Substitutions in a minibinder designed against a DUF2487 domain-containing protein

The target is a DUF2487 domain-containing protein from Bacillales, possibly a single domain of it, with the sequence: MIWNTKDIELFFQEQKYIDTAVVPLLPVSFGEQAKQEADQAEFIPLVTAMLEKQFKGRMMLLPPFTYFSSESNEQKKDRMLEWADNLKKNGFDHIFLVTSDAYWREAEDGLNADLIWLPSIPMEHMEGKYKQKIIEDQVSQLLKIVVGKWQAN

The starting design is a 64-residue minibinder with the sequence: MKKSKKSKKLSKKKRKERKELAKILRALLKFFKEANKKGGKSLSHQLARALYKKYKKRLKEVEQ

Predicted complex (target, then binder):
């Protein structure tokens, strides 16, 4: 499921089966990191959209959690914890945070969610079937991780 | 002539794409090698190990 009107109507009918949330995490700034952050905003939504397509009956892809890179680390973490708490209250027992922002690797403990960190691929310089194949490799490995988490007690 | 010129362009384009792919794969391998340096147990470390192995295999295929 994705965040749109059609799918949210279906969500309320099938809520007990939709127990997994995927939240893309995207930084924004207008400094030296702006191009790299824009690359993440192209890459991460592609990966998470492909992941959701494999698990439509159990997974909801949420709107991205976005933030300015200049926000304090405490503010980012506290807001993400509020998101995690709200998602759990709505039946999302499994929460995957998917990002290329290295900050979250340091904050992973105490997030009340599972962090998936991937390096972003420069989308502007990659063309043809090779781009697709690299992205498919990453999604294939994410599928295995998600299934493994579902099977763990 | 048209076929020969078109075939030559496709071969040149294919070689350029393989070079670009190899460059990207080398950058990804370097990144995942650094990400695995400490041998963590998180899901992100599991993912990085799996992707390192997969991209190493693909680089060998591209460079054969």
């Amino acid at each position: 499921m994705i965040w749109n009107t059609k799918d949210i109507e279906l969500f309320f009918q099938e809520q007990k089966y939709i127990d997994t949330a995927v939240v893309p995490l995207l930084p924004v700034s207008f400094g030296e990191q702006a191009k790299q952050e824009a690359d993440q905003a192209e890459f991460i939504p592609l990966v998470t959209a492909m992941l959701e397509k494999q698990f439509k009956g159990r997974m909801m892809l949420l709107p991205p959690f976005t933030y300015f890179s200049s926000e304090s680390n405490e503010q980012k973490k506290d807001r993400m914890l509020e998101w995690a708490d709200n998602l759990k209250k709505n039946g999302f027992d499994h929460i995957f945070l998917v990002t290329s922002d290295a900050y979250w690797r340091e904050a992973e403990d105490g997030l009340n969610a599972d962090l998936i960190w991937l390096p972003s691929i420069p989308m502007e310089h990659m063309e043809g079937k090779y781009k697709q194949k690299i992205i498919e490799d990453q999604v294939s490995q994410l599928l295995k991780i998600v299934v493994g988490k579902w099977q763990a007690n | 002539m048209k076929k020969s010129k078109k075939s030559k362009k496709l071969s040149k384009k294919k070689r350029k794409e393989r070079k670009e792919l190899a460059k990207i794969l080398r950058a990804l391998l370097k990144f995942f090698k650094e990400a695995n340096k400490k041998g963590g147990k998180s899901l992100s470390h599991q993912l990085a190990r799996a992707l390192y192995k997969k991209y190493k295999k693909r680089l060998k295929e591209v460079e054969q």

The site comprises a target strand (Asp114 to Leu118), the loop that follows it (including Pro119, Ile121 and Met126) and a helical stretch from Lys129 to Lys149. The binder's first helix lies against the loop and target Tyr130 and Ile134. Its second helix runs along target Asp137, Gln138, Gln141 and Ile145, with binder Ser44 hydrogen bonding to the backbone of the strand.

All structures and effects on binding described here are computed predictions, not measurements. Each variant is made from, and compared with, the best design so far, called the template.

(1) L51T replaces a leucine in the binder's second helix that packs against target Asp137, Gln138 and Gln141. With this substitution, binding is predicted to be severely compromised, and the starting design remains the template. The variant cannot be placed on the target with confidence, so its contacts are unknown. Threonine is shorter, more polar and less suited to a helix than leucine, and it probably covers the aliphatic parts of these target side chains poorly.

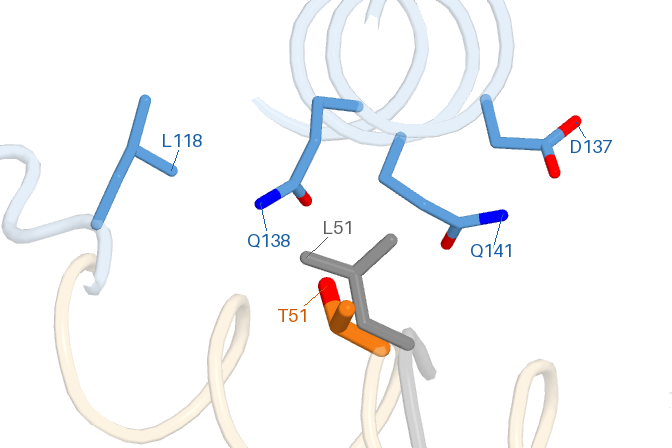
L51T beside target Leu118, Asp137, Gln138 and Gln141, with the old side chain gray, the new one orange and target residues blue. Here and below, any dashes link polar atoms that lie close in one sampled model; the discussion ignores those that don't recur across predictions.

(2) A35N alters an alanine in the first helix that only grazes target Arg105 and Trp117. The binder bearing A35N is expected to hold the target less well than the template, and the substitution is dropped. No reliable arrangement of the complex emerges. A larger, polar side chain may fit badly beside the tryptophan ring, although the slight original contact offers little evidence.

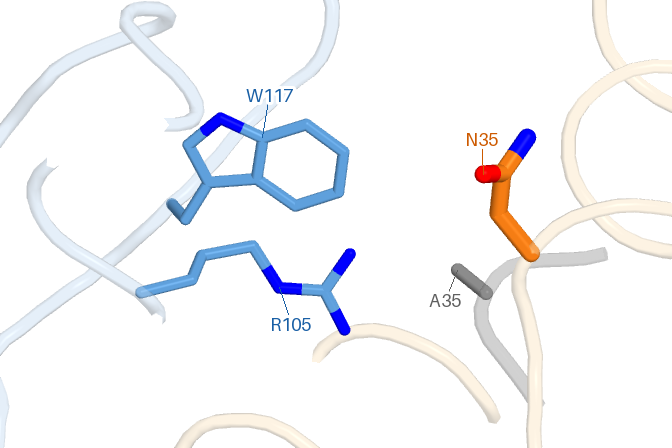
A35N, with the variant laid onto the template's pose, near target Arg105 and Trp117.

(3) S42V and Y55W are made together. Binder Ser42, in the loop between the helices, makes marginal contact with target Glu108. Binder Tyr55, in the second helix, packs against target Ile134 and Asp137 and hydrogen bonds to Gln138 and the Ile134 backbone. The pair leaves a weaker predicted binder and is not kept. The modelled complex is too uncertain to give contacts. Tryptophan adds bulk and lacks the tyrosine hydroxyl, while valine could disturb the loop, so either may be responsible.

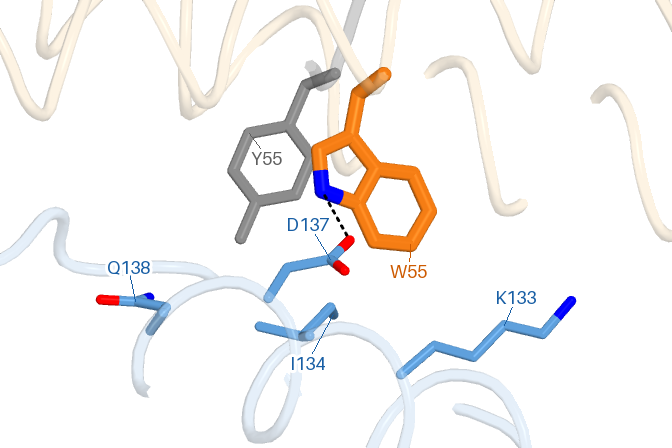
Y55W beside target Lys133, Ile134, Asp137 and Gln138.

(4) F32Y adds a hydroxyl to a first-helix phenylalanine that rests on target Pro119. In the prediction, this variant behaves much like the template, which is retained. Binder Tyr32 keeps the proline contact and hydrogen bonds to target Gln138. Elsewhere, binder Tyr55 stops packing on target Ile134, and binder Glu17 approaches the like-charged target Glu127. These changes may offset the new bond, or the bond may be worth little in competition with water.

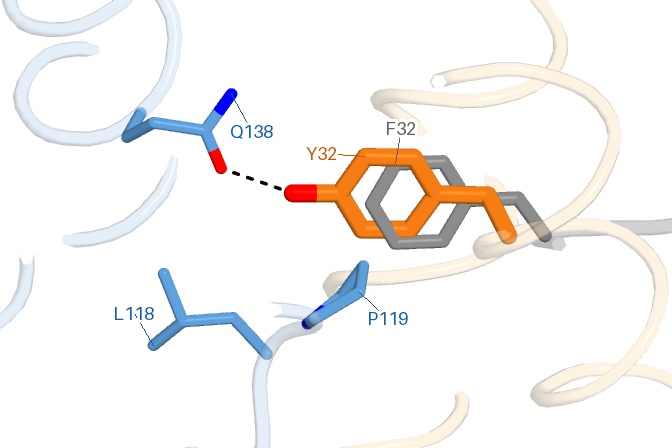
F32Y near target Leu118, Pro119 and Gln138.

(5) F32N and K54V replace the same phenylalanine on target Pro119 and a second-helix lysine that packs against target Asp137 and forms a salt bridge with it. The combination appears beneficial to predicted binding and becomes the template. Binder Asn32 has no lasting contact with the target, while Val54 packs against target Asp137 and Gln141. The first helix also rearranges: Ile24 and Leu28 take up target Pro119, and Phe31 moves from that proline to target Arg105. The gain could reflect this reseating or the valine's packing, and neither substitution can be credited alone. The ring at 32 and the salt bridge at 54 are, at least jointly, dispensable.

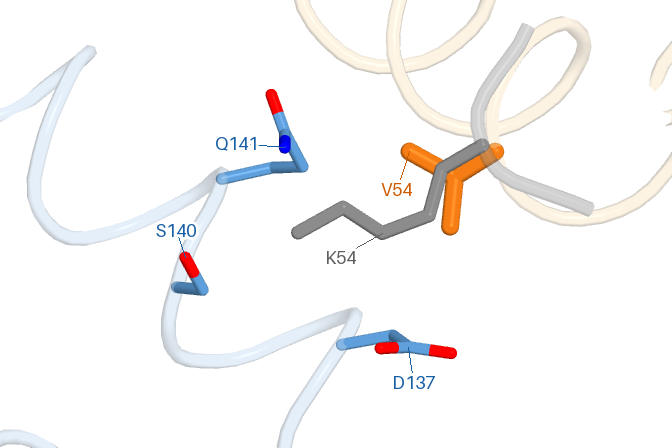
K54V beside target Asp137, Ser140 and Gln141.

(6) Y55D puts a short acidic side chain in place of the tyrosine that contacts target Ile134, Asp137 and Gln138. For predicted binding, the substitution is roughly neutral, and it is not adopted. Binder Asp55 loses the tyrosine's packing and hydrogen bonds and sits close to the negative charge of target Asp137. In the first helix, Leu21 gains contact with target Ile134 and Ile24 with target Met126. That so much is lost without penalty suggests that the ring contributes little overall, or that removing its bulk offsets the repulsion.

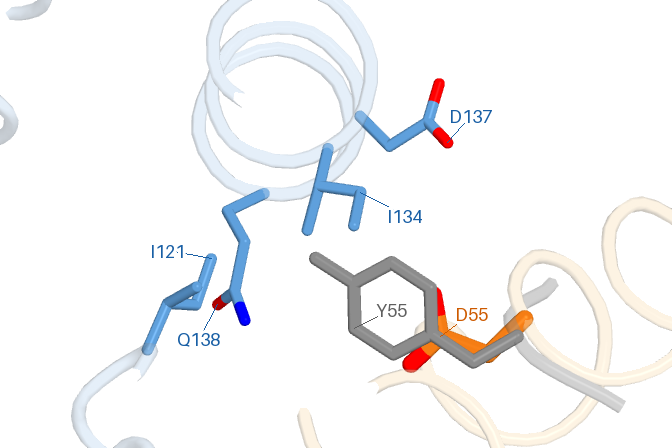
Y55D among target Ile121, Ile134, Asp137 and Gln138.

(7) Y55N replaces the same tyrosine, with its contacts to target Ile134, Asp137 and Gln138, by a short neutral amide. Binding with this substitution is predicted to be greatly improved, and the variant becomes the template. Binder Asn55 keeps a hydrogen bond to target Gln138. In the first helix, Leu25 now packs on target Ile134, Leu28 on Ile121 and Phe31 on Pro119. Removing the ring probably lets that helix settle onto the hydrophobic patch. Aspartate is about the same size but gives no such gain, which suggests that a neutral partner for Gln138 matters next to the acidic Asp137.

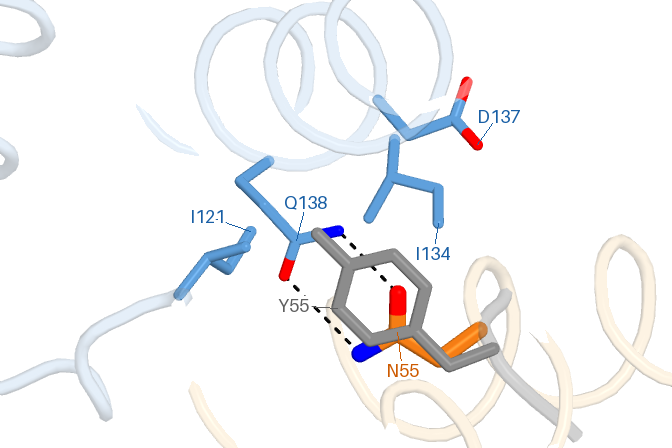
Y55N among target Ile121, Ile134, Asp137 and Gln138.

(8) R58F changes a second-helix arginine that forms a salt bridge with target Asp137 and packs against target Lys133, despite their like charges. The binder bearing R58F is expected to bind far less well than the template and is discarded. Binder Phe58 still packs on the lysine, but the salt bridge is gone, as is the hydrogen bond from binder Asn55 to target Gln138. With Lys54 already replaced, Arg58 supplies the remaining salt bridge to Asp137, and this pairing seems to outweigh any repulsion from Lys133.

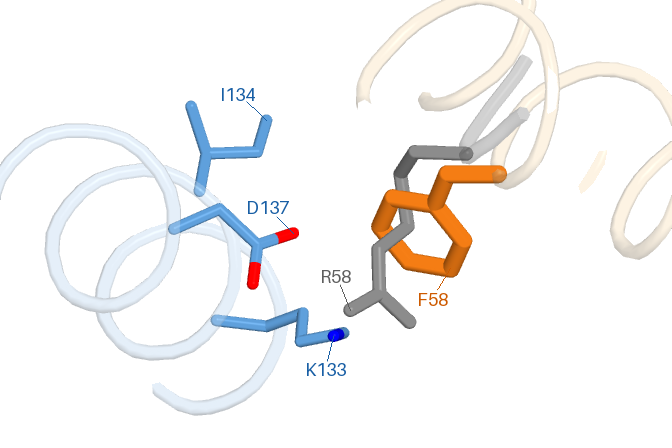
R58F beside target Lys133, Ile134 and Asp137.

(9) Q46M replaces a second-helix glutamine that just reaches target Ile145. It leaves a binder of about equal predicted strength, so the template stands. Binder Met46 packs against the isoleucine, a chemically suitable partner, and nothing else changes. The position probably lies too near the rim of the interface for the added contact to count.

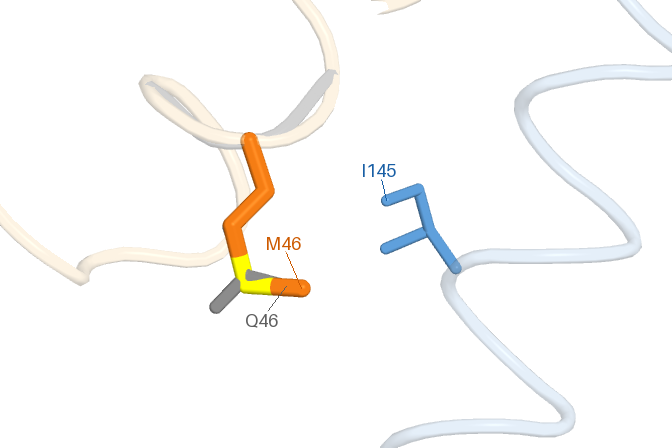
Q46M next to target Ile145.

(10) L47F and L51I alter leucines on successive turns of the second helix. Leu47 packs against target Gln141, Leu142 and Ile145, and Leu51 against target Gln138 and Gln141. The variant behaves as a much poorer binder in the prediction and is set aside. Binder Phe47 additionally reaches target Leu118 and Gln138, and Ile51 adds target Asp137. However, binder Ala35 loses target Trp117, Leu43 loses target Lys149, and Asn55 loses its hydrogen bond to target Gln138. The larger ring, the branching of isoleucine near the backbone, or both may displace the helix, so that wider local contact comes at the expense of the overall fit.

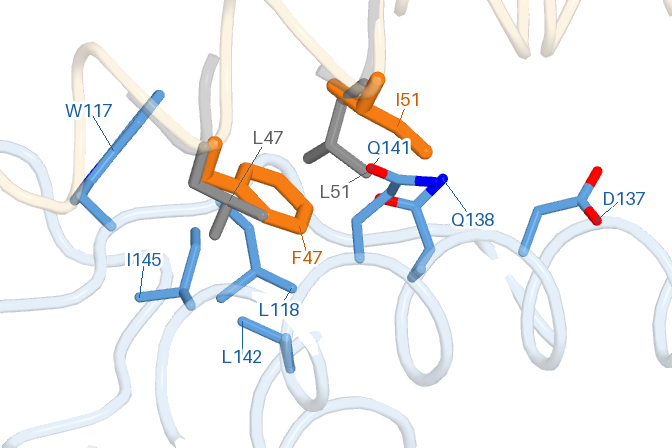
L47F and L51I against target Trp117, Leu118, Asp137, Gln138, Gln141, Leu142 and Ile145.

(11) A35M and L47W enlarge the binder alanine that now packs on target Trp117 and the leucine that lies against target Gln141, Leu142 and Ile145. The pair appears strongly detrimental to predicted binding and is not carried forward. No dependable binding geometry is obtained. Crowding is plausible at either position, since each has also been enlarged in an earlier variant with weaker predicted binding, but their effects cannot be separated.

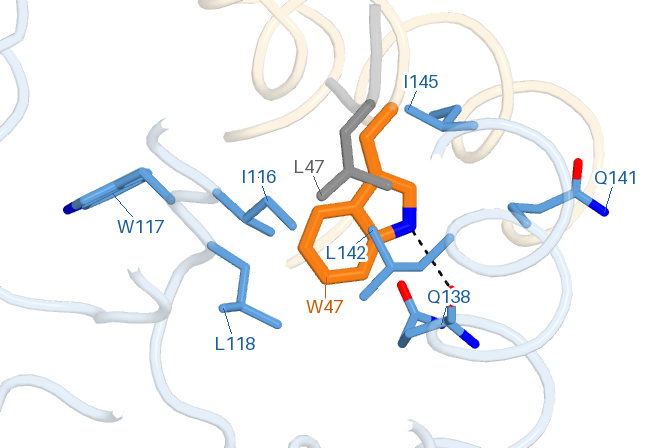
L47W near target Ile116, Trp117, Leu118, Gln138, Gln141, Leu142 and Ile145.

(12) K14E and F31A both fall in the first helix, where Lys14 has no persistent target contact and Phe31 packs on target Pro119. For predicted binding, the pair is beneficial, and it enters the template. Binder Glu14 likewise makes no stable contact, and Ala31 still touches the proline. Binder Glu17 now packs against target Glu127, despite their like charges. These contacts do not explain the gain. Reduced bulk at 31 or lower positive charge on a very basic binder might contribute.

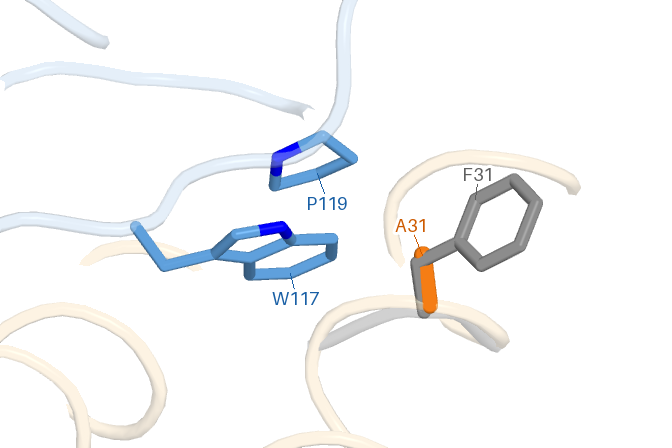
F31A beside target Trp117 and Pro119.

(13) L21A shortens a first-helix leucine that packs against target Met126, Tyr130 and Ile134. With this substitution, binding is predicted to improve, and the variant becomes the template. Binder Ala21 touches only the tyrosine, but binder Glu14 and Arg18 now pack on it too, and Arg18 hydrogen bonds to it. Binder Glu17 no longer packs on target Glu127. The smaller side chain probably allows this end of the helix to close around Tyr130, repaying the lost hydrophobic contact.

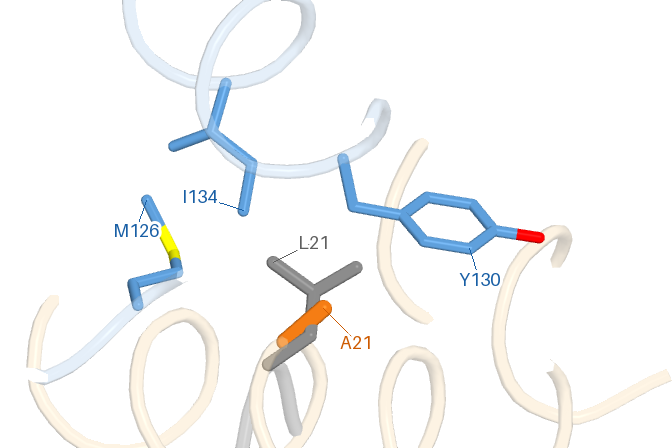
L21A near target Met126, Tyr130 and Ile134.

(14) I24F places an aromatic ring at a first-helix position where isoleucine packs on target Pro122 and Met126. The binder bearing I24F is expected to bind about as well as the template, which is kept. Binder Phe24 preserves these contacts and extends to target Ile121 and Ile134. The patch seems to have room for a ring, but binder Leu25 and Leu28 may already cover those isoleucines adequately.

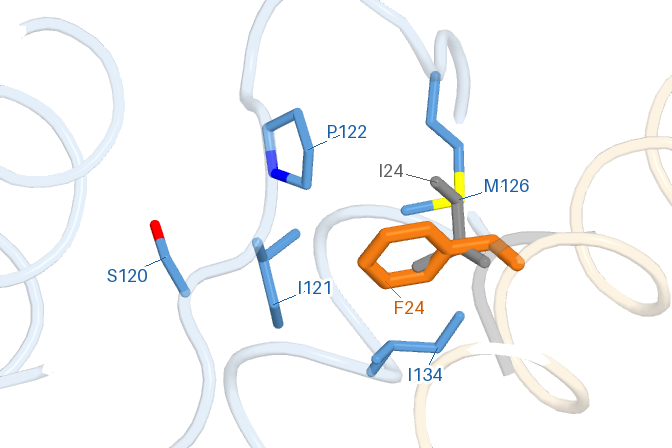
I24F among target Ser120, Ile121, Pro122, Met126 and Ile134.

(15) L51Y and N55D change the binder leucine that packs on target Gln138 and Gln141 and the asparagine that hydrogen bonds to Gln138. Together they leave a far weaker predicted binder, and neither is retained. Binder Tyr51 keeps the leucine's contacts, reaches target Leu118 and hydrogen bonds to the Gln138 backbone. Binder Asp55 keeps the bond to Gln138 but brings its charge close to target Asp137. That repulsion is a likely contributor, given the earlier comparison of aspartate and asparagine at 55, and the bulk of tyrosine may add to the loss.

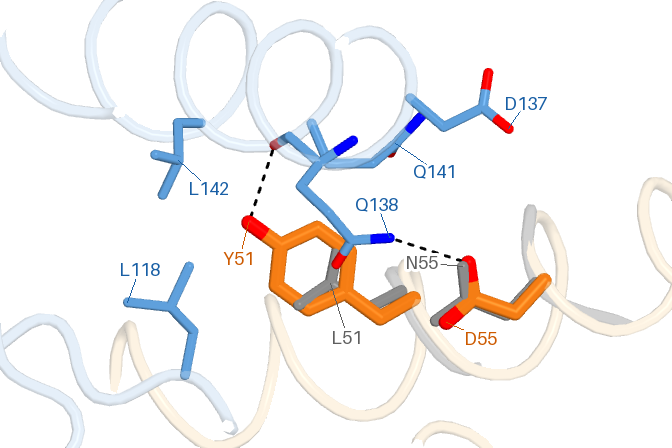
L51Y and N55D beside target Leu118, Asp137, Gln138, Gln141 and Leu142.

(16) E20G removes the side chain of a first-helix glutamate that lightly brushes target His125. The variant behaves as a near equivalent of the template in the prediction and is not adopted. Binder Gly20 makes no sustained contact with the target. The glutamate probably contributes little, and glycine's tendency to loosen a helix carries no evident cost here.

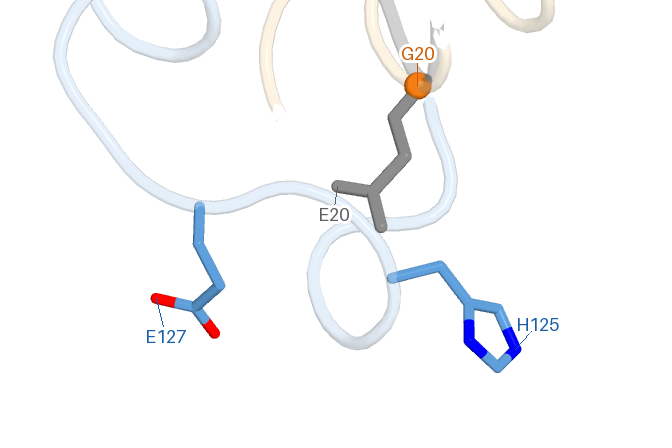
E20G near target His125 and Glu127.

(17) A50N replaces a second-helix alanine that packs on target Gln141. The substitution appears to have little consequence for predicted binding, and the template is unchanged. Binder Asn50 still packs on the glutamine without hydrogen bonding to it. Binder Gln46 gains contact with target Ile145 while Val54 loses target Gln141, small shifts that may cancel.

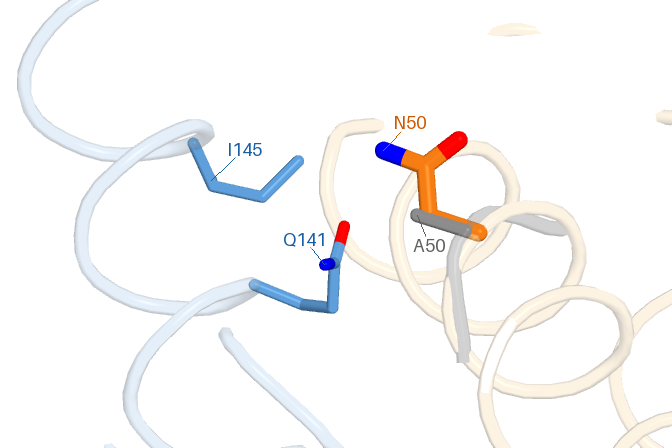
A50N beside target Gln141 and Ile145.

The best design overall is variant 13, which carries K14E, L21A, F31A, F32N, K54V and Y55N. It has a confidently modelled interface and is predicted to bind far better than the starting design. Its sequence is: MKKSKKSKKLSKKERKERKEAAKILRALLKANKEANKKGGKSLSHQLARALYKVNKKRLKEVEQ

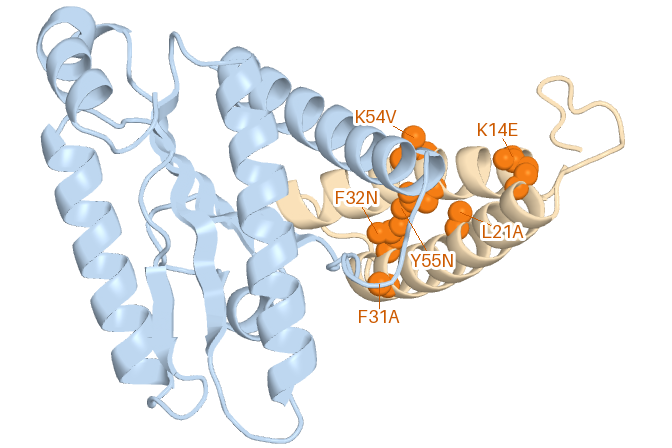
The whole final complex, with the target pale blue, the binder pale orange and the side chains that differ from the start as orange spheres.

Against this target, the predictions favor a second helix anchored by leucines. Binder Leu47 lies against target Gln141, Leu142 and Ile145, and Leu51 against target Gln138 and Gln141. Every variant that changes either has much weaker predicted binding, although only L51T is tested alone. This helix also needs a small neutral hydrogen bonding residue, Asn55, for target Gln138 and a positive one, Arg58, for target Asp137. Binder Leu43, on target Phe96, Asp114, Ile145 and Lys149, and Ser44, bonded to the backbone of target Leu115 and Trp117, hold its other end, but neither is varied.

On the first helix, the predictions favor aliphatic side chains at 24, 25 and 28 over target Pro119, Ile121, Pro122, Met126 and Ile134, with a ring tolerated at 24. Alanine suits 21 beside target Tyr130, 35 beside target Trp117 and, in combination with K14E, 31 beside target Pro119. In the final model, binder Glu14 and Arg18 hydrogen bond to Tyr130, and Glu14 forms a salt bridge with target Lys129.

The predictions argue against enlarging positions 35 or 47, replacing Leu51, putting a ring or an acid in place of Asn55, and giving up the salt bridge from Arg58. The substitutions tried at 20, 46 and 50 make little difference. Overall, side chains that let both helices seat closely are favored over larger ones that simply touch more of the target.